The surface that this nanobody covers on ClpS, the ATP-dependent Clp protease adapter protein, is formed by two helical stretches and their adjoining loops. It presents a patch of aliphatic and aromatic side chains bordered by charged ones.

The target sequence is: MTDSNVALKPKTVTKPKPEKPRLYKVLLLNDDYTPREFVTLVLKAVFRMSEETGRRVMMTAHKFGTAVVVVCTRDIAETKAKEAIDLAKDAGFPLMFTTEPEE

The starting nanobody is: QVQLVETGGGLVQPGGSLRLSCTASGFTFILGSMNWVRQAPGKGLEWLSGIRLYTGETYYVDSVKGRFTISRDNAKNTLYLQMNSLQPDDTAVYFCARNAPGTFGSIRLMDYWGQGTQVTVSS

Folding the sequences together gives this model.
């Protein structure tokens, strides 16, 4: 181990990186009560998925408990998740979406 | 781009019947909830009936229960109100209105309204 003088070490100056908006995932949660056709309708209407993509995302949540629906800015993720939850509530279903940071 | 258009109003004698229609566009109709609301001359808005479009579950204010029937045809994006046993105090402009998501049952949170159709019940 080489001997070093702490006072002679270069001072490290780190420039802050420009901040970018933090991205958030919207997650679809599986439940046993919401009809599969209804889940697909919500994915198409709120998240603008095709029928095929909506069914795949719905089936992913069914098989694995959750599925990533979209990655976007926090405000958009929260707004779309709330819209989807509220449409399900109006129909009488417990369908749930959550948001979380992408990291 | 959301549009609601009421039709079917008119003049009817006491005891008569009318059927109102509301044609919707610009949103996914079946995911919504819809309402009939009326406004008599010089009066405030009165909520009459609502429906959850996916399930068909219906709700009525007590004063029209048994006389008015709300229904829909999801394939035609159309809401209906069948009004029977009409009386002069049913005279009003009738509106269809959509609830903002998550607000079923609240008249203050209806985000889109039609232009209304006049119903006049008179001898």
């Amino acid at each position: 181990m080489t001997d070093s003088n702490v006072a002679l070490k270069p001072k490290t100056v780190t420039k802050p990186k420009p901040e970018k908006p933090r991205l958030y995932k919207v997650l679809l949660l599986n439940d046993d009560y919401t009809p599969r056709e209804f889940v697909t309708l919500v994915l198409k209407a709120v998240f603008r998925m095709s029928e095929e993509t909506g069914r795949r995302v719905m089936m992913t949540a069914h098989k694995f408990g959750t599925a990533v629906v979209v990655v976007c800015t926090r405000d958009i993720a929260e707004t779309k998740a709330k819209e989807a939850i509220d449409l399900a509530k109006d129909a009488g279903f417990p369908l749930m979406f959550t948001t979380e940071p992408e990291e | 781009q959301v549009q609601l258009v009421e039709t079917g109003g008119g003049l009817v004698q006491p005891g008569g019947s009318l059927r109102l229609s509301c044609t919707a566009s610009g949103f996914t109709f079946i995911l919504g909830s819809m309402n009939w609301v009326r406004q008599a001359p010089g009066k405030g808005l009165e909520w009459l009936s609502g429906i959850r479009l996916y399930t068909g579950e219906t709700y009525y204010v007590d004063s029209v229960k048994g006389r008015f029937t709300i229904s829909r045809d999801n394939a035609k994006n159309t809401l209906y109100l069948q009004m029977n046993s009409l009386q002069p105090d049913d005279t009003a402009v009738y509106f269809c209105a959509r609830n903002a998501p998550g607000t079923f049952g609240s008249i203050r949170l209806m985000d889109y309204w039609g232009q209304g159709t006049q119903v006049t019940v008179s001898s």

Residues are numbered sequentially along each chain, without an antibody numbering scheme. Every structure here is a prediction, and every outcome is computed from the modelled interface rather than measured.

In the starting model, the binder's CDR1 places T28 against target A45, and L31 among target F38, L41, V42 and L87. From CDR2, Y54 lies against target F38, L41 and F93, while R52 hydrogen-bonds to the backbone of target K89 and D90. From CDR3, P101 rests on target D86 and L87, and the backbones of G102 and T103 hydrogen-bond to target D90. Each step mutates the reference, meaning the best design so far, and is compared with it. All mutations are in the binder.

## Step 1: Positions 33 and 54

With S33->G and Y54->R, the design ranks far lower than the reference. S33 only grazes target D90, whereas Y54 lays its ring against target F38, L41 and F93. The variant cannot be placed reliably on the target. Arginine plausibly suits that nonpolar surface poorly, but glycine could also loosen CDR1, and the effects cannot be separated.

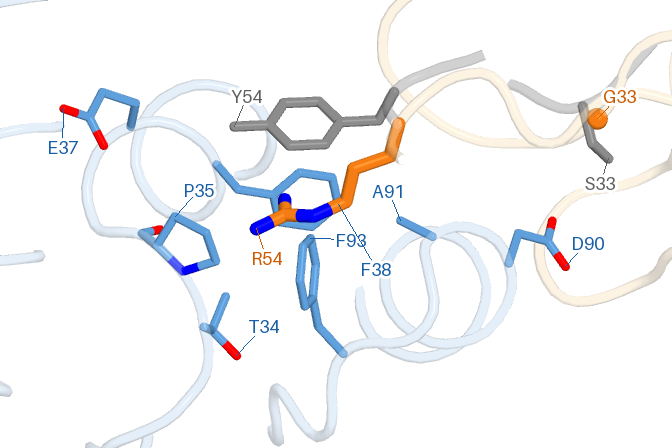
S33->G and Y54->R are overlaid on the reference pose, with old side chains gray, new ones orange, and target residues, including F38, D90 and F93, blue. Only one of the repeated predictions is pictured each time, with dashes for its possible hydrogen bonds; only those that persist from model to model count as bonds in the text.

## Step 2: Positions 103 and 106

T103->S and S106->R together leave predicted affinity about the same, and neither is kept. The backbone hydrogen bond from T103 to target D90 gives way to a marginal contact from serine. Position 106 makes no lasting contact as either residue, which may be why the added charge has little apparent effect.

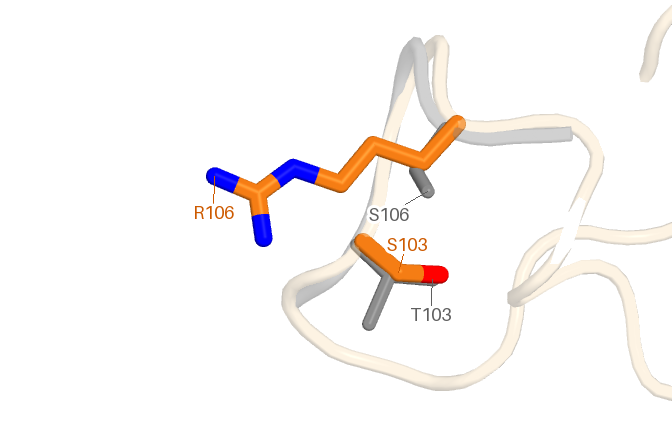
T103->S and S106->R are shown with no target residue near enough to draw.

## Step 3: Positions 31 and 54

Combining L31->Q with Y54->F is expected to hurt greatly. In the reference, both positions meet target F38 and L41, and the variant has no dependable binding geometry. Glutamine brings a polar amide to a nonpolar site, while phenylalanine keeps the ring and drops only the hydroxyl. Chemistry makes glutamine the likelier cause, although this step alone cannot show it.

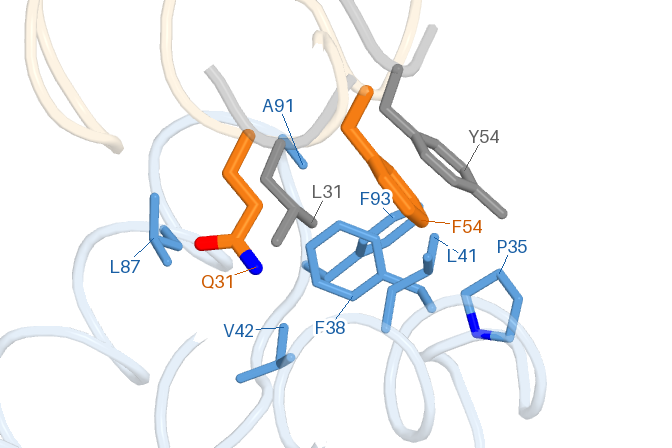
L31->Q and Y54->F are overlaid on the reference pose beside target F38, L41, V42, L87 and F93.

## Step 4: Position 31

L31->D alone decreases predicted affinity sharply. Leucine sits among target F38, L41, V42 and L87, and with aspartate the model no longer settles on a clear pose. Burying a carboxylate there would strip away its water without offering a polar partner, a likely reason for the loss.

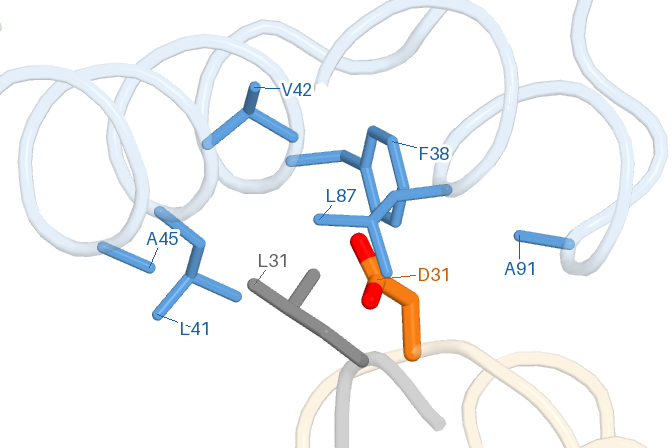
L31->D is overlaid on the reference pose among target F38, L41, V42 and L87.

## Step 5: Position 53

The L53->A variant outperforms the reference in silico by a wide margin and replaces it. Leucine at this CDR2 position has no stable contact, and alanine only brushes target D90 and A91. The clearer changes lie elsewhere: binder F104 now rests against target D90 and hydrogen-bonds to it through its own backbone, while binder L31 loses touch with target V42. Removing bulk may let the loops seat better around D90, since alanine's own contacts hardly explain the gain.

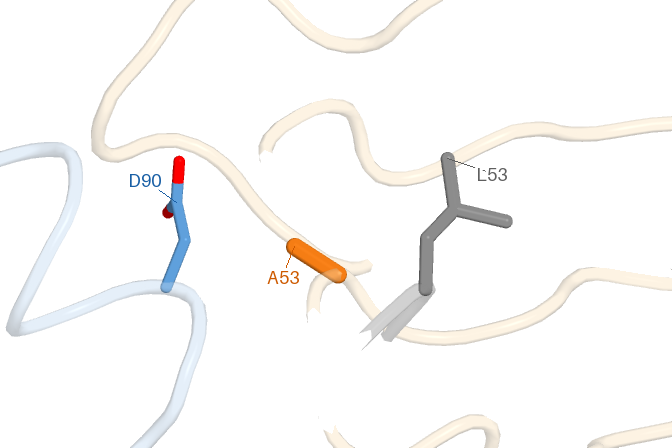
L53->A is shown beside target D90.

## Step 6: Position 54

Y54->M, made on the reference that now carries A53, ranks far lower. Tyrosine covers target F38, L41 and F93, and the methionine variant finds no convincing placement. Methionine is hydrophobic but flexible, so the result suggests that nonpolar character is insufficient and that a flat ring matters beside the target's phenylalanines.

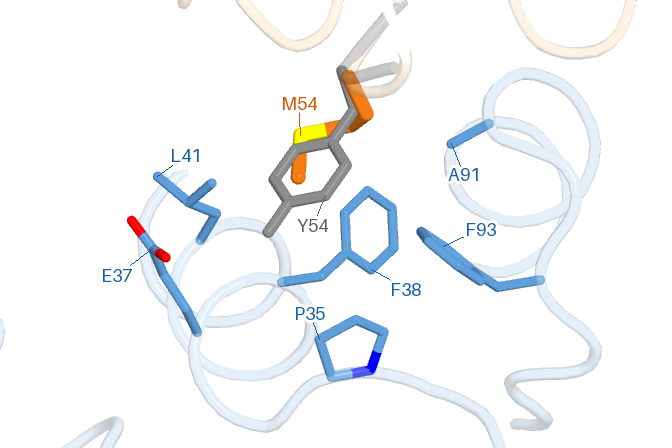
Y54->M is overlaid on the reference pose near target F38, L41 and F93.

## Step 7: Position 52

After R52->S, predicted affinity decreases steeply. In the reference, arginine hydrogen-bonds to the backbone of target D90, near the end of a helix, where carbonyl groups are often free to accept such bonds. Serine is probably too short to reach, though the variant's pose is too uncertain to inspect.

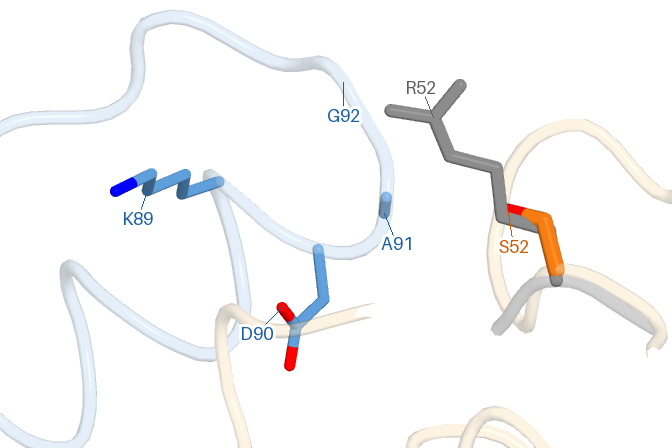
R52->S is overlaid on the reference pose beside target K89, D90, A91 and G92.

## Step 8: Position 104

F104->L underperforms the reference in silico. Phenylalanine lies against target D90 and makes a backbone hydrogen bond to it, whereas leucine retains only a glancing contact. Because leucine offers the same backbone groups, the ring may help hold this part of CDR3 where the bond can form.

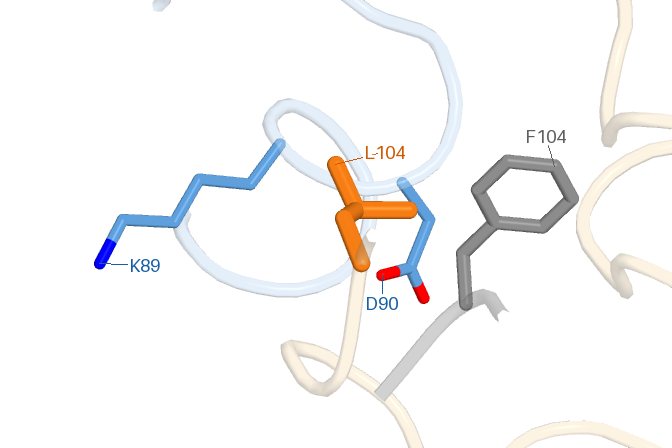
F104->L is shown with target K89 and D90.

## Step 9: Positions 52 and 54

The pair R52->I and Y54->R is expected to hurt severely. Isoleucine's side chain cannot reproduce the hydrogen bond to the backbone of target D90, and arginine puts a charge where a ring meets target F38, L41 and F93. No trustworthy complex emerges. Either mutation could be responsible, as both positions have already proved sensitive to single replacements.

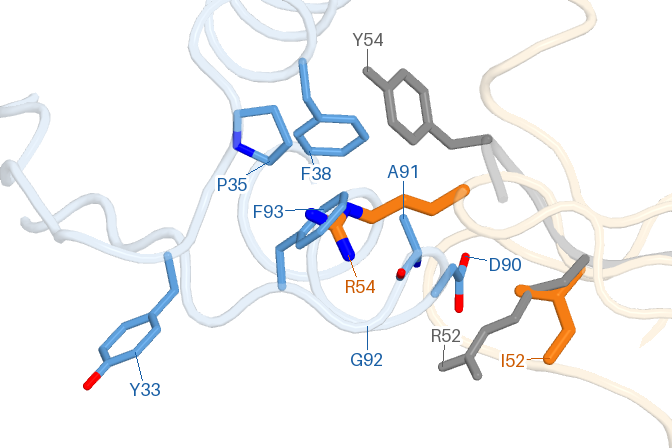
R52->I and Y54->R are overlaid on the reference pose near target F38, D90, A91 and F93.

## Step 10: Positions 32 and 103

With G32->Y and T103->S, predicted affinity increases, and both join A53 in the reference. G32 has no persistent contact, but tyrosine reaches target L87, and neighbouring binder L31 regains target V42. S103 keeps the backbone hydrogen bond that threonine makes to target D90. Wider coverage of the hydrophobic patch is a plausible explanation, but neither mutation is tested alone, so the credit belongs to the pair.

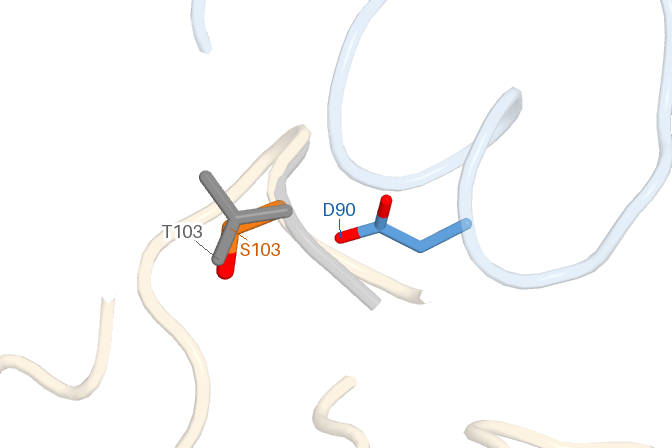
T103->S is shown beside target D90.

## Step 11: Position 28

T28->R ranks lower than the new reference. Threonine rests on target A45. Arginine preserves that contact and extends to target K44, bringing positive charges close together. Their repulsion may outweigh the extra packing, or the long side chain may simply fit less neatly.

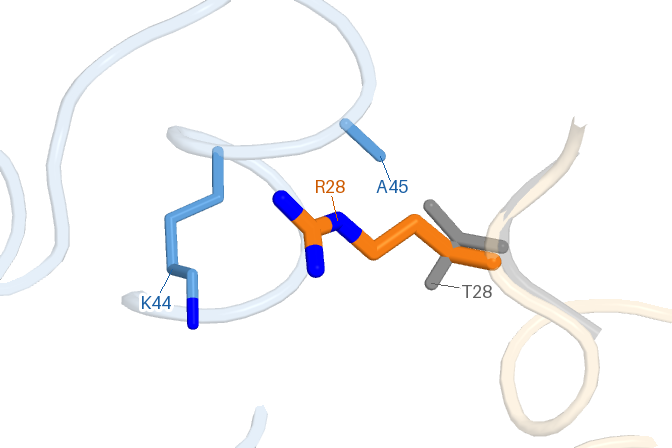
T28->R is shown with target K44 and A45.

## Step 12: Position 54

Y54->F ranks about level with the reference and is not carried forward. In this reference, tyrosine hydrogen-bonds to target E37 as well as covering target F38, L41 and F93. Phenylalanine gives up the bond but still lies against all these residues. The ring therefore seems to matter more than the hydroxyl, which also points toward L31->Q as the cause of the loss in step 3, although the background differs.

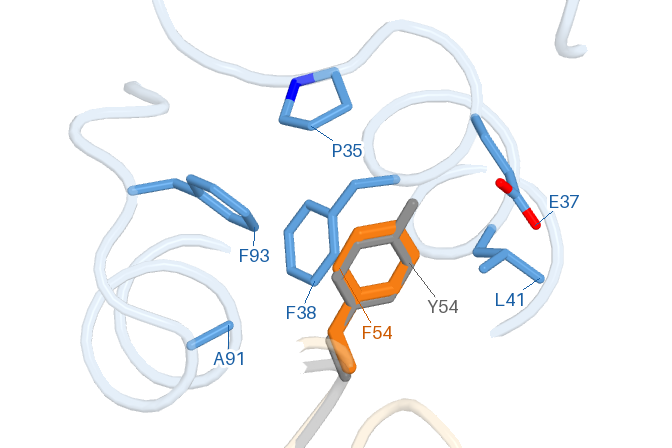
Y54->F is shown among target E37, F38, L41 and F93.

## Step 13: Position 28

The mutation T28->N is expected to hurt. Threonine's contact with target A45 dwindles to faint touches between asparagine and target L41 and A45. Asparagine is uncharged, so repulsion cannot account for both losses at this position. A compact side chain with a methyl group may be the better match for the target's small alanine.

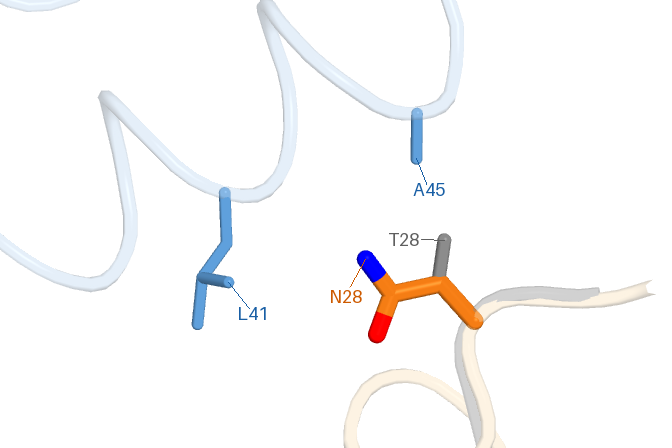
T28->N is shown with target L41 and A45.

## Step 14: Position 101

P101->L underperforms heavily in silico. Proline sits against target L87, and the leucine variant has no well-defined pose. Both residues are nonpolar, so shape is the likelier issue. Proline is compact and restricts the backbone just ahead of the CDR3 segment that hydrogen-bonds to target D90.

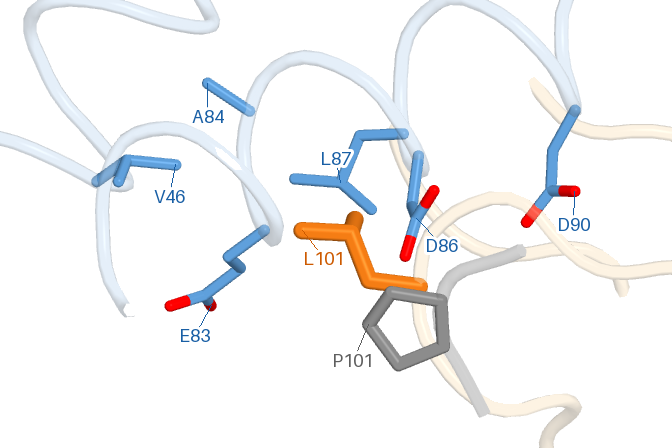
P101->L is overlaid on the reference pose near target E83, D86, L87 and D90.

## Step 15: Positions 101 and 102

Together, P101->W and G102->A rank far lower than the reference. The original residues supply packing against target L87 and a backbone hydrogen bond to target D90, and the variant cannot be positioned with any assurance. Tryptophan may crowd the helix, while alanine may disfavor a turn that glycine allows. Their separate costs remain unknown.

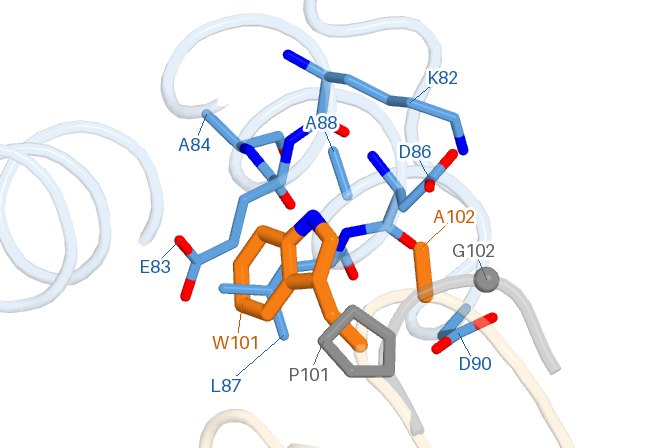
P101->W and G102->A are overlaid on the reference pose along target E83, D86, L87 and D90.

## Step 16: Positions 31 and 54

L31->W with Y54->W brings a large decrease in predicted affinity. Leucine and tyrosine share target F38 and L41, so larger rings at both positions may compete for limited room. The modelled complex is too uncertain to confirm this or to single out either mutation, but extra hydrophobic bulk evidently does not guarantee a better fit.

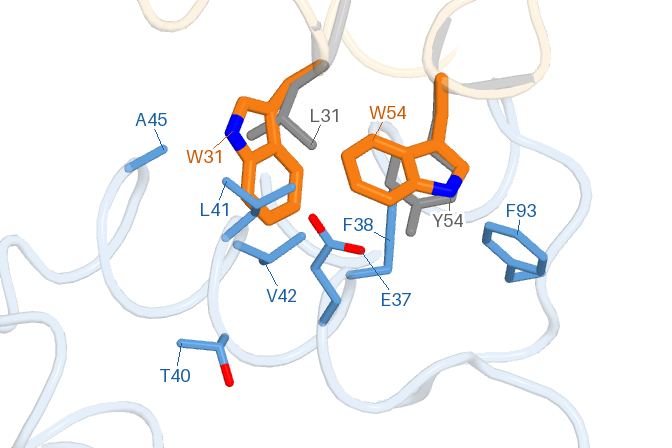
L31->W and Y54->W are overlaid on the reference pose near target E37, F38, L41, V42 and F93.

## Step 17: Position 100

A100->P leaves the ranking essentially unchanged, and the reference keeps alanine. Either residue makes only slight contact with target D90. This CDR3 position appears to accommodate proline's constraint without benefiting from it.

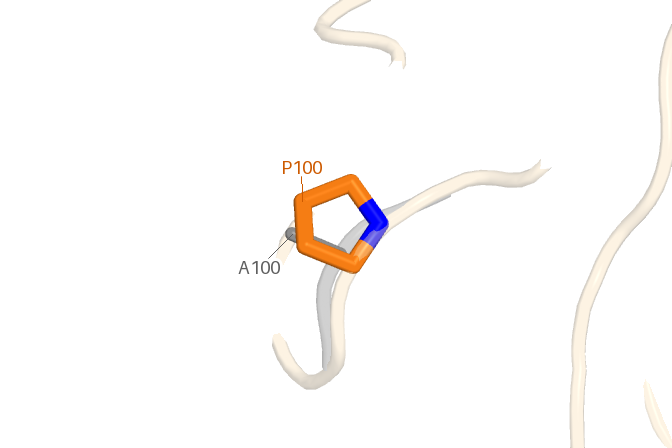
A100->P is shown with no target residue within drawing range.

## The resulting design

The best design overall is the reference established in step 10, carrying G32->Y, L53->A and T103->S. It ranks far higher than the start, and its interface is predicted with confidence.

Its sequence is: QVQLVETGGGLVQPGGSLRLSCTASGFTFILYSMNWVRQAPGKGLEWLSGIRAYTGETYYVDSVKGRFTISRDNAKNTLYLQMNSLQPDDTAVYFCARNAPGSFGSIRLMDYWGQGTQVTVSS

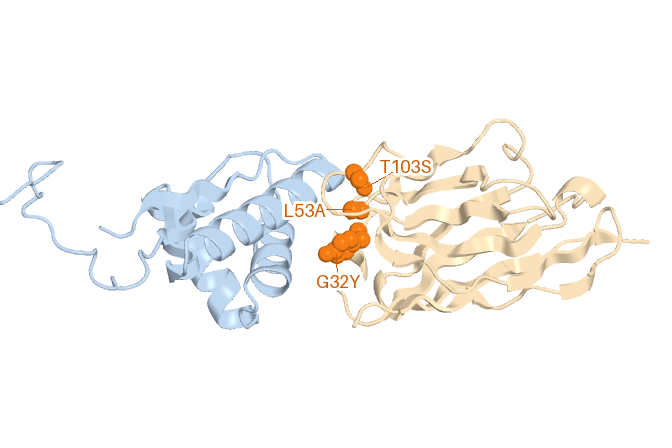
The whole final complex is shown with the target pale blue, the binder pale orange, and the side chains that differ from the start as orange spheres.

On the target's hydrophobic patch of F38, L41, V42, L87 and F93, the predictions favor leucine at binder position 31 and a tyrosine or phenylalanine ring at 54. Binder I30 and Y32 extend this coverage to target L41 and L87, though the evidence for Y32 comes only in combination with S103. At the edge, beside target A45, threonine is preferred at binder position 28.

Around target D90, they favor the long hydrogen-bond donor R52, a small residue at binder position 53, and a CDR3 that presents the backbone of residues 102 to 104, apparently supported by P101 and the ring of F104. Binder positions 100, 103 and 106 tolerate the replacements tried.

The predictions argue against charged or polar replacements on the hydrophobic patch, loss of the ring at 54, tryptophans at both 31 and 54, and a positive charge beside target K44. They also disfavor shortening binder R52 or exchanging P101 for a bulkier residue.